Reshaping a nanobody against an archaeal universal stress protein

The nanobody covers a mostly helical surface of an archaeal universal stress protein, where hydrophobic side chains lie among acidic and other polar ones, with loops alongside. The structures and outcomes described here come from computation and have not been checked by measurement.

The target sequence: MKILLGVGGSDHSRRALEETADRVRETGDELTVAIFRSEAVEAPLTDIEADVDEVLETHDVTAEVTRVSGHPGGELVTLADQEGYDRLVIGGGTRSPLGKIQLGSVAEFVVLNAETPVTLIR

The starting nanobody: DVQLVESGGGLVQPGGSLRLSCAYSGSGFIIFRMDWYRQAPGKERELVAGIELGLLGAADSTNYADSVKGRFTISRDSAKNTVYLQMNSLKPEDTAVYYCNAKTFGRYRFYDYWGQGTQVTVSS

Predicted complex (target, then binder):
């Protein structure tokens, strides 16, 4: 499979990265990691990229790492749908105290707009 | 297509208040952000306030131009498909035509839709 993973630097993004890296190592799927800046995370793209590289190295996974600029949700949707990815993976979707699923803004945008199957990692 | 209708403009004395409304309608699209812009005579159109809409449970996110922080508040009523700009402590320099803007995404492109504008005049 050809997998696109969006990473914005949150704890949920790191969890999604680690889980996806482990799965790709087991399956041999092709992975691309798209790094974006989120308004909720102040870390620069270079720091986020360094964290991605560390996780990929630790999990012994080779992946293309690319930066996206502009609106993160729109760029992820465009990349996934137009570059022929089989799955778009993104961190997000926390459970509220009342048990409801809450999505981050990027995850929300992707779910509403992507034609590519979307996996949310909580 | 998106249709935007502004209302609530008018003449007000300095220190006064106005609330602008922007009702939006249309089908086949998702609006993810609404902005208020203004344009004074002889000046370029400038962003005043924006709201990024939480559609499936995310919180709305707002931002303001420095010149209006603390005086203006953007908000929405999703049941009425309306975005508001509450303008308090109005000054003569707030005099402008105020435009509502909606941002949509479709066919892998971003689109801007504009209302026709509403005049705000702050004068003694």
């Amino acid at each position: 499979m050809k997998i696109l993973l969006g990473v914005g630097g949150s704890d949920h993004s790191r969890r999604a990265l680690e889980e996806t890296a482990d799965r790709v190592r087991e399956t041999g799927d092709e992975l691309t990691v798209a790094i974006f800046r989120s308004e909720a995370v102040e870390a620069p793209l270079t720091d986020i990229e360094a964290d991605v590289d560390e996780v990929l190295e630790t999990h012994d996974v080779t992946a293309e790492v690319t930066r996206v600029s502009g609106h993160p949700g729109g760029e992820l949707v465009t990349l996934a749908d137009q570059e022929g990815y089989d799955r778009l993976v993104i961190g997000g979707g926390t459970r509220s105290p009342l048990g409801k699923i809450q999505l981050g803004s990027v995850a929300e945008f992707v779910v509403l707009n992507a034609e590519t199957p979307v996996t949310l990692i909580r | 297509d998106v249709q935007l209708v502004e209302s609530g403009g008018g003449l007000v004395q300095p220190g006064g208040s106005l609330r602008l409304s922007c009702a939006y309608s249309g089908s086949g699209f998702i609006i993810f952000r609404m902005d208020w812009y203004r344009q004074a005579p002889g000046k370029e159109r400038e962003l005043v306030a924006g709201i990024e809409l939480g559609l499936l449970g995310a919180a709305d996110s707002t931002n303001y131009a420095d010149s209006v922080k603390g005086r203006f508040t953007i908000s929405r009523d999703s049941a009425k498909n309306t975005v508001y700009l509450q303008m308090n402590s109005l000054k003569p320099e707030d005099t402008a035509v105020y435009y509502c803007n909606a941002k949509t995404f479709g066919r892998y492109r971003f689109y801007d839709y504009w209302g026709q504008g509403t005049q705000v005049t702050v004068s003694s």

Numbering runs sequentially along each chain, without an antibody scheme. At the start, the binder's CDR1 meets target H71 and F109, CDR2 lies against target E108 and L112, and CDR3 reaches the helix spanning target G74 to Q82. Each variant is made from, and compared with, the best design so far.

Q: What does I30H+W32's predecessor swap, written I30H+F32W, do in the binder's CDR1?

A: The pair is expected to enhance affinity and is carried forward. Binder I30 has no stable contact, whereas H30 rests against target F109, L112 and N113 and hydrogen-bonds to N113. W32 keeps the contacts of F32 with target H71 and F109. Binder F110 also reaches target F109, while binder E52 loses its hydrogen bond to target H71. Histidine's polar ring plausibly suits this mixed patch, but the variant cannot separate the two replacements.

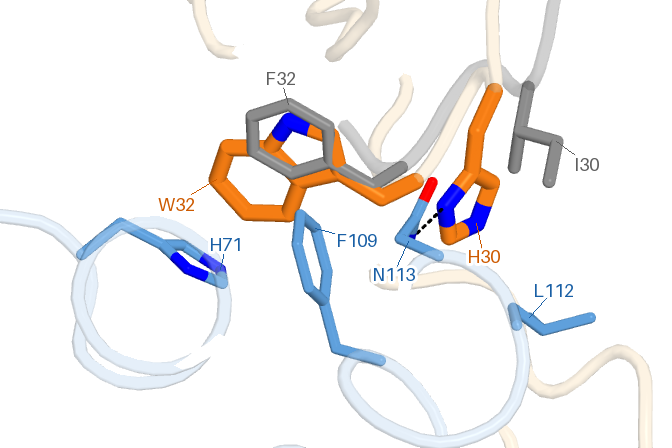
I30H+F32W beside target H71, F109, L112 and N113, with old side chains gray, new ones orange and target residues blue. The close-ups each come from a single predicted structure, whose polar contacts are dashed; the description keeps to bonds found in a majority of the models.

Q: How does L55F fare in CDR2?

A: It is expected to reduce affinity, so L55 stays. Both residues touch target L112 and hydrogen-bond through their backbone to target E108. Binder G57 loses its backbone hydrogen bond to that glutamate, which may contribute.

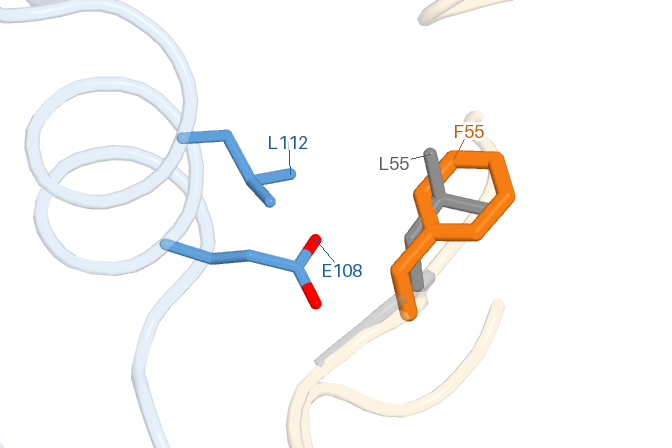
L55F beside target E108 and L112.

Q: And L55Y, at the same position?

A: This replacement is expected to enhance affinity and is kept. The contacts with target E108 and L112 are unchanged, so they do not explain the gain. Tyrosine differs from phenylalanine only by a hydroxyl, which might suit a partly exposed position.

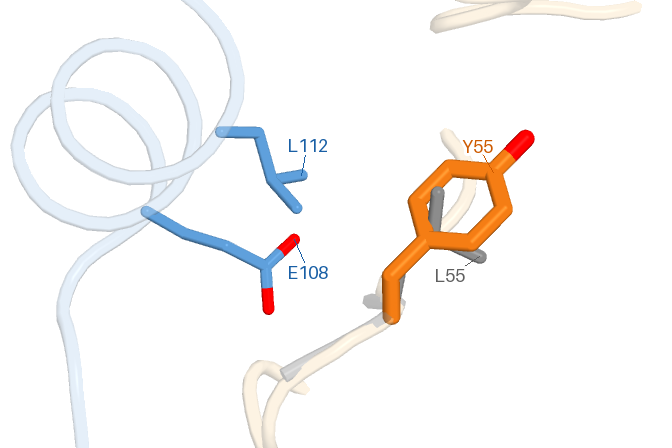
L55Y beside target E108 and L112.

Q: What happens when G54R gives the neighboring glycine a long, charged side chain?

A: Affinity is expected to rise, and R54 joins the best design so far. Binder G54 only grazes target E108. The arginine forms a salt bridge with it, lies along target S105, and hydrogen-bonds to the backbone of target L103 and G104. Binder L56 and A58 lose their backbone hydrogen bonds to target E108, and A58 stops leaning on it. Pairing with both an acid and exposed backbone seems to outweigh those losses.

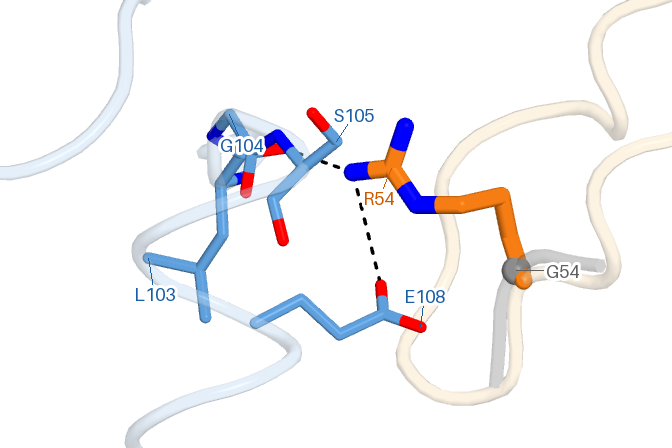
G54R beside target L103, G104, S105 and E108.

Q: What is the effect of F105G in CDR3?

A: It is expected to reduce affinity sharply and is dropped. Binder F105 bridges two helices, touching target G74, V77, F109 and N113, while glycine merely brushes the latter two. The nanobody shifts, binder Y108 leaves target V77 and T78, and binder L56 leaves target V111. The ring probably anchors the whole arrangement.

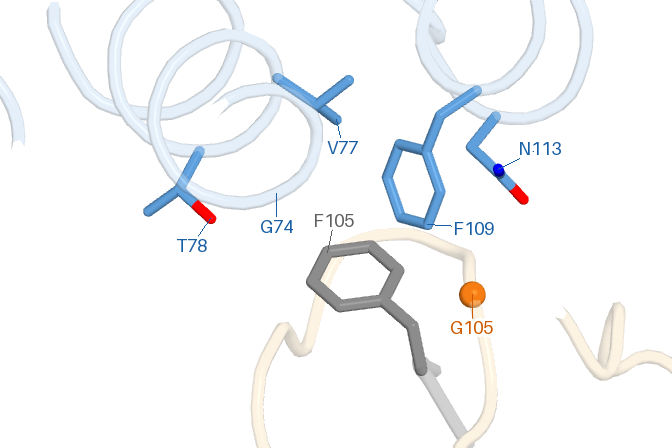
F105G beside target G74, V77, T78, F109 and N113.

Q: Does G57L in CDR2 make a difference?

A: Expected affinity is about the same, so G57 stays. The glycine hardly reaches target Q102, whereas L57 touches target I101 and makes a backbone-to-backbone hydrogen bond with target L103. Binder L56 also meets target L103 and regains its backbone bond to target E108. Added contacts need not improve a prediction.

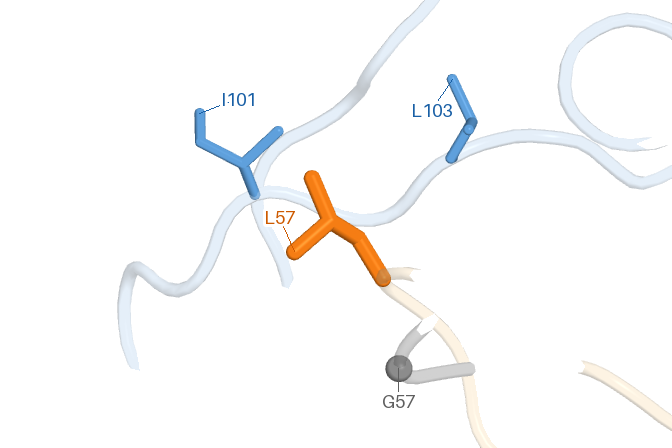
G57L beside target I101 and L103.

Q: What about adding a hydroxyl with A58S?

A: Little change in affinity is expected, and A58 remains. The alanine skims target Q102 and L103, and serine adds a hydrogen bond to the backbone of the latter. Such a bond may simply replace one with water.

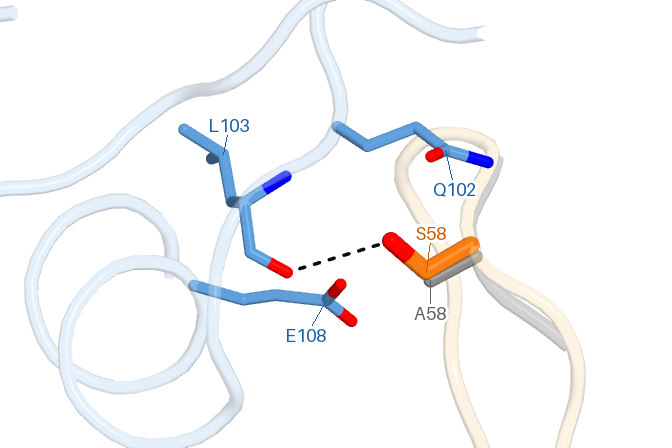
A58S beside target Q102, L103 and E108.

Q: How does L56I, a change in branching, compare?

A: It is expected to leave affinity much as it is and is not adopted. Both side chains touch target E108 and L112. Isoleucine trades target V111 for L103 and restores the backbone hydrogen bond to E108. Either hydrophobic shape appears to fit.

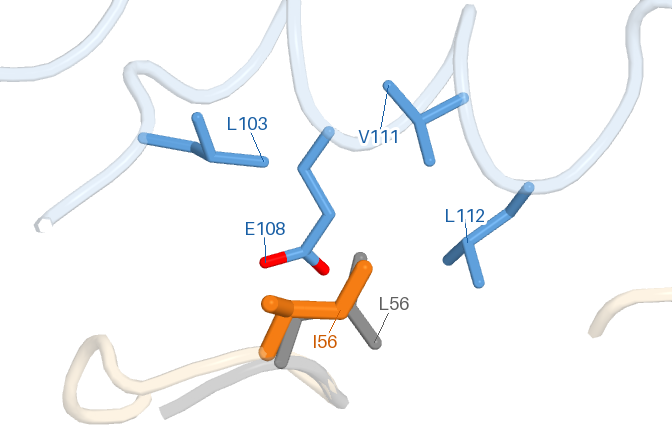
L56I beside target L103, E108, V111 and L112.

Q: What follows from W32F+A58S?

A: Expected affinity holds roughly level, and neither replacement is kept. Binder F32 meets target H71 and F109 as W32 does, and S58 again bonds to the backbone of target L103. Since A58S alone is neutral, the larger ring seems dispensable here. That hints that H30 supplies the earlier CDR1 gain, though CDR2 has changed since.

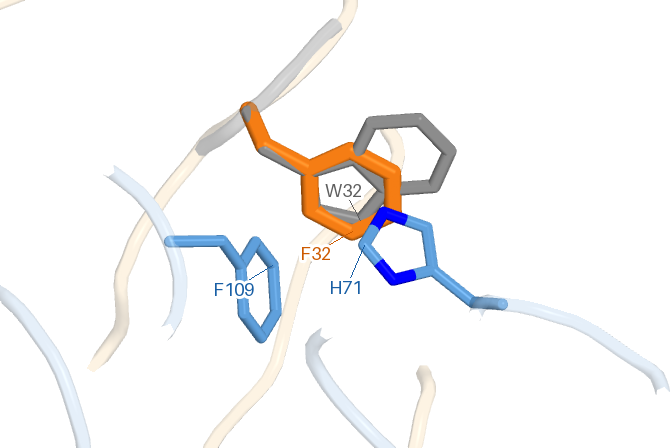
W32F beside target H71 and F109.

Q: Where does H30Y leave the design?

A: Affinity is expected to be similar, so H30 stays. Tyrosine covers target F109, L112 and N113 but lacks histidine's hydrogen bond to N113. Binder L56 regains its backbone bond to target E108 and loses target V111. Covering this patch with a ring may matter more than that particular hydrogen bond.

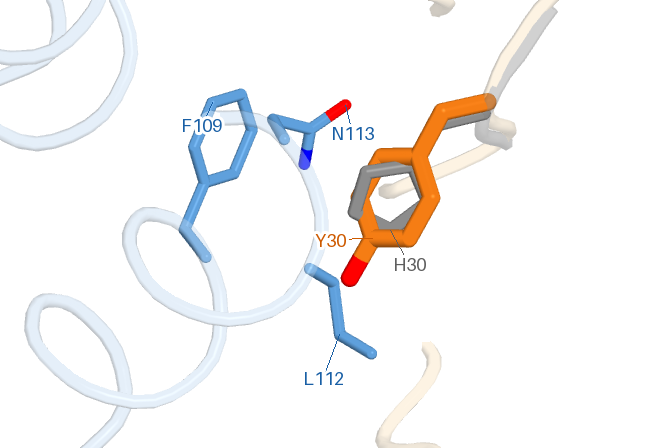
H30Y beside target F109, L112 and N113.

Q: What does W32Y do?

A: It is expected to be about neutral, and W32 remains. Tyrosine keeps the contacts with target H71 and F109, although binder F110 loses touch with target F109. All three aromatic residues tried here seem to serve.

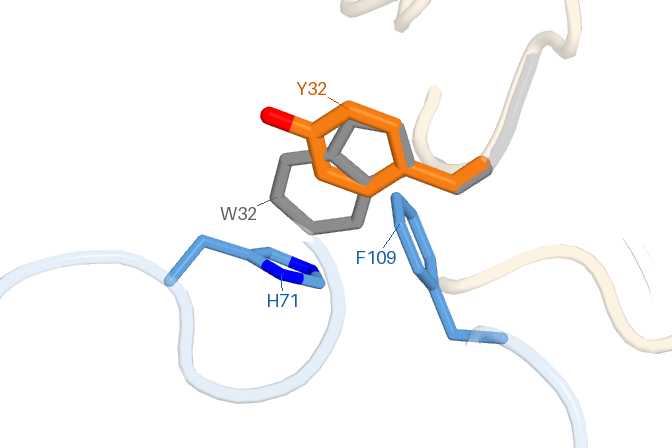
W32Y beside target H71 and F109.

Q: How does the design respond to Y55S+Y108K?

A: The pair is expected to reduce affinity and is set aside. Binder S55 keeps the backbone bond to target E108 but no longer reaches target L112. Binder Y108 lies across target V77, T78, D81 and Q82, hydrogen-bonding to D81. Lysine retains only D81 of these, forming salt bridges with it and with target E115. Binder L56 also loses target V111. The new charge pairs apparently do not repay the lost packing, but neither replacement can be blamed alone.

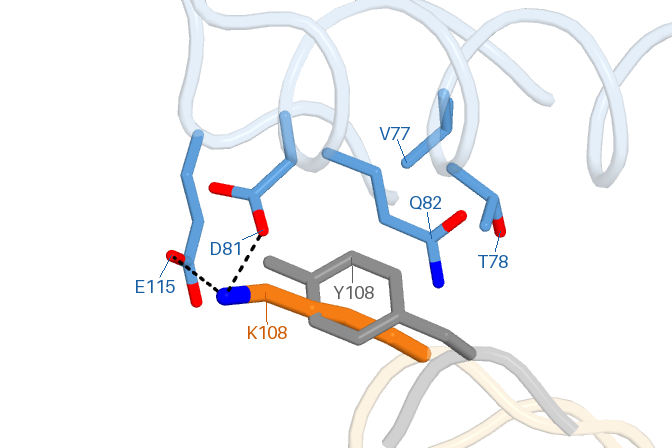
Y108K beside target V77, T78, D81, Q82 and E115.

Q: What comes of H30Y+Y55R?

A: A large drop in affinity is expected, and the variant is discarded. Beforehand, binder H30 meets target F109, L112 and N113, and binder Y55 meets target E108 and L112. The variant cannot be placed reliably, so its contacts are unknown. Because H30Y alone is neutral, suspicion falls on R55, whose charge may sit poorly against target L112 and beside binder R54.

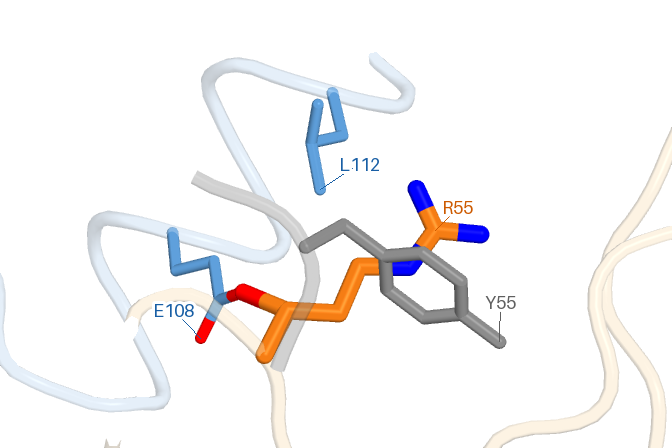
Y55R beside target E108 and L112.

Q: What if F105E introduces an acid into CDR3?

A: Affinity is expected to fall steeply, so F105 stays. No dependable binding arrangement emerges. The ring's pocket among target G74, V77, F109 and N113 is largely nonpolar, and burying a carboxylate there would probably be costly.

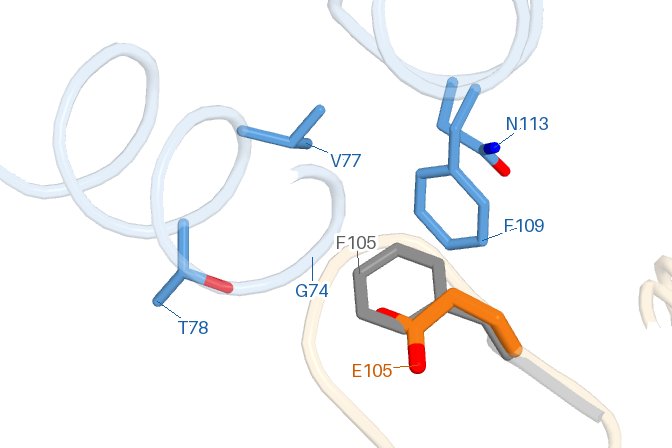
F105E laid onto the earlier design's pose, beside target G74, V77, T78, F109 and N113.

Q: How do two leucines, A58L+F105L, perform?

A: They are expected to reduce affinity greatly and are not kept. Again the nanobody's placement is too uncertain to read contacts. L105 may fill the phenylalanine's pocket poorly, in keeping with the other replacements there. L58 might also crowd target Q102 and L103, and neither leucine is tested alone.

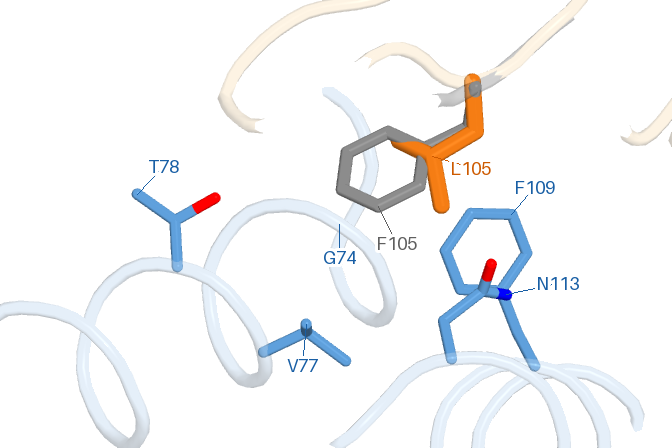
F105L laid onto the earlier design's pose, beside target G74, V77, T78, F109 and N113.

The best design overall carries I30H+F32W+G54R+L55Y. Its interface is predicted with confidence, and its expected affinity is far higher than that of the start.

The final nanobody: DVQLVESGGGLVQPGGSLRLSCAYSGSGFHIWRMDWYRQAPGKERELVAGIELRYLGAADSTNYADSVKGRFTISRDSAKNTVYLQMNSLKPEDTAVYYCNAKTFGRYRFYDYWGQGTQVTVSS

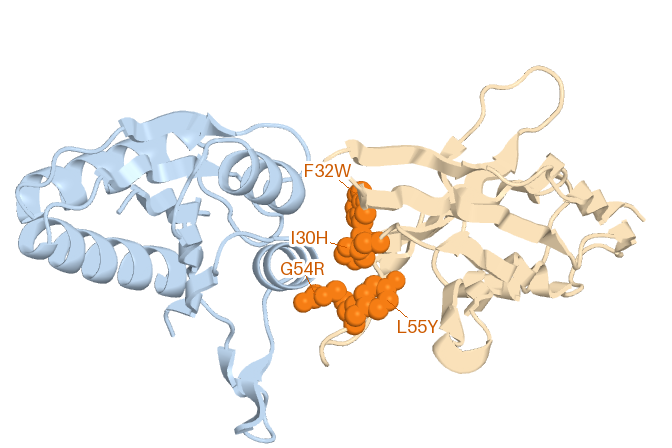
The whole final complex, with the target pale blue, the binder pale orange and side chains that differ from the start as orange spheres.

The predictions favor a binder that covers this surface with aromatic rings and pairs a charge with target E108. Binder F105 belongs between target V77 and F109, with binder Y108 along the helix by target D81 and binder F110 near target H71 and G74. Binder position 30 takes histidine or tyrosine against target F109, L112 and N113, and position 32 takes any of the aromatics tried. In CDR2, the predictions favor arginine at 54, reaching target E108 and the loop backbone, tyrosine at 55 against target L112, and leucine or isoleucine at 56. Extra contacts from binder positions 57 and 58 bring no predicted gain. The predictions argue against removing or charging the ring at binder 105, against phenylalanine and probably arginine at 55, and against giving up the tyrosines at 55 and 108 together, even in exchange for salt bridges.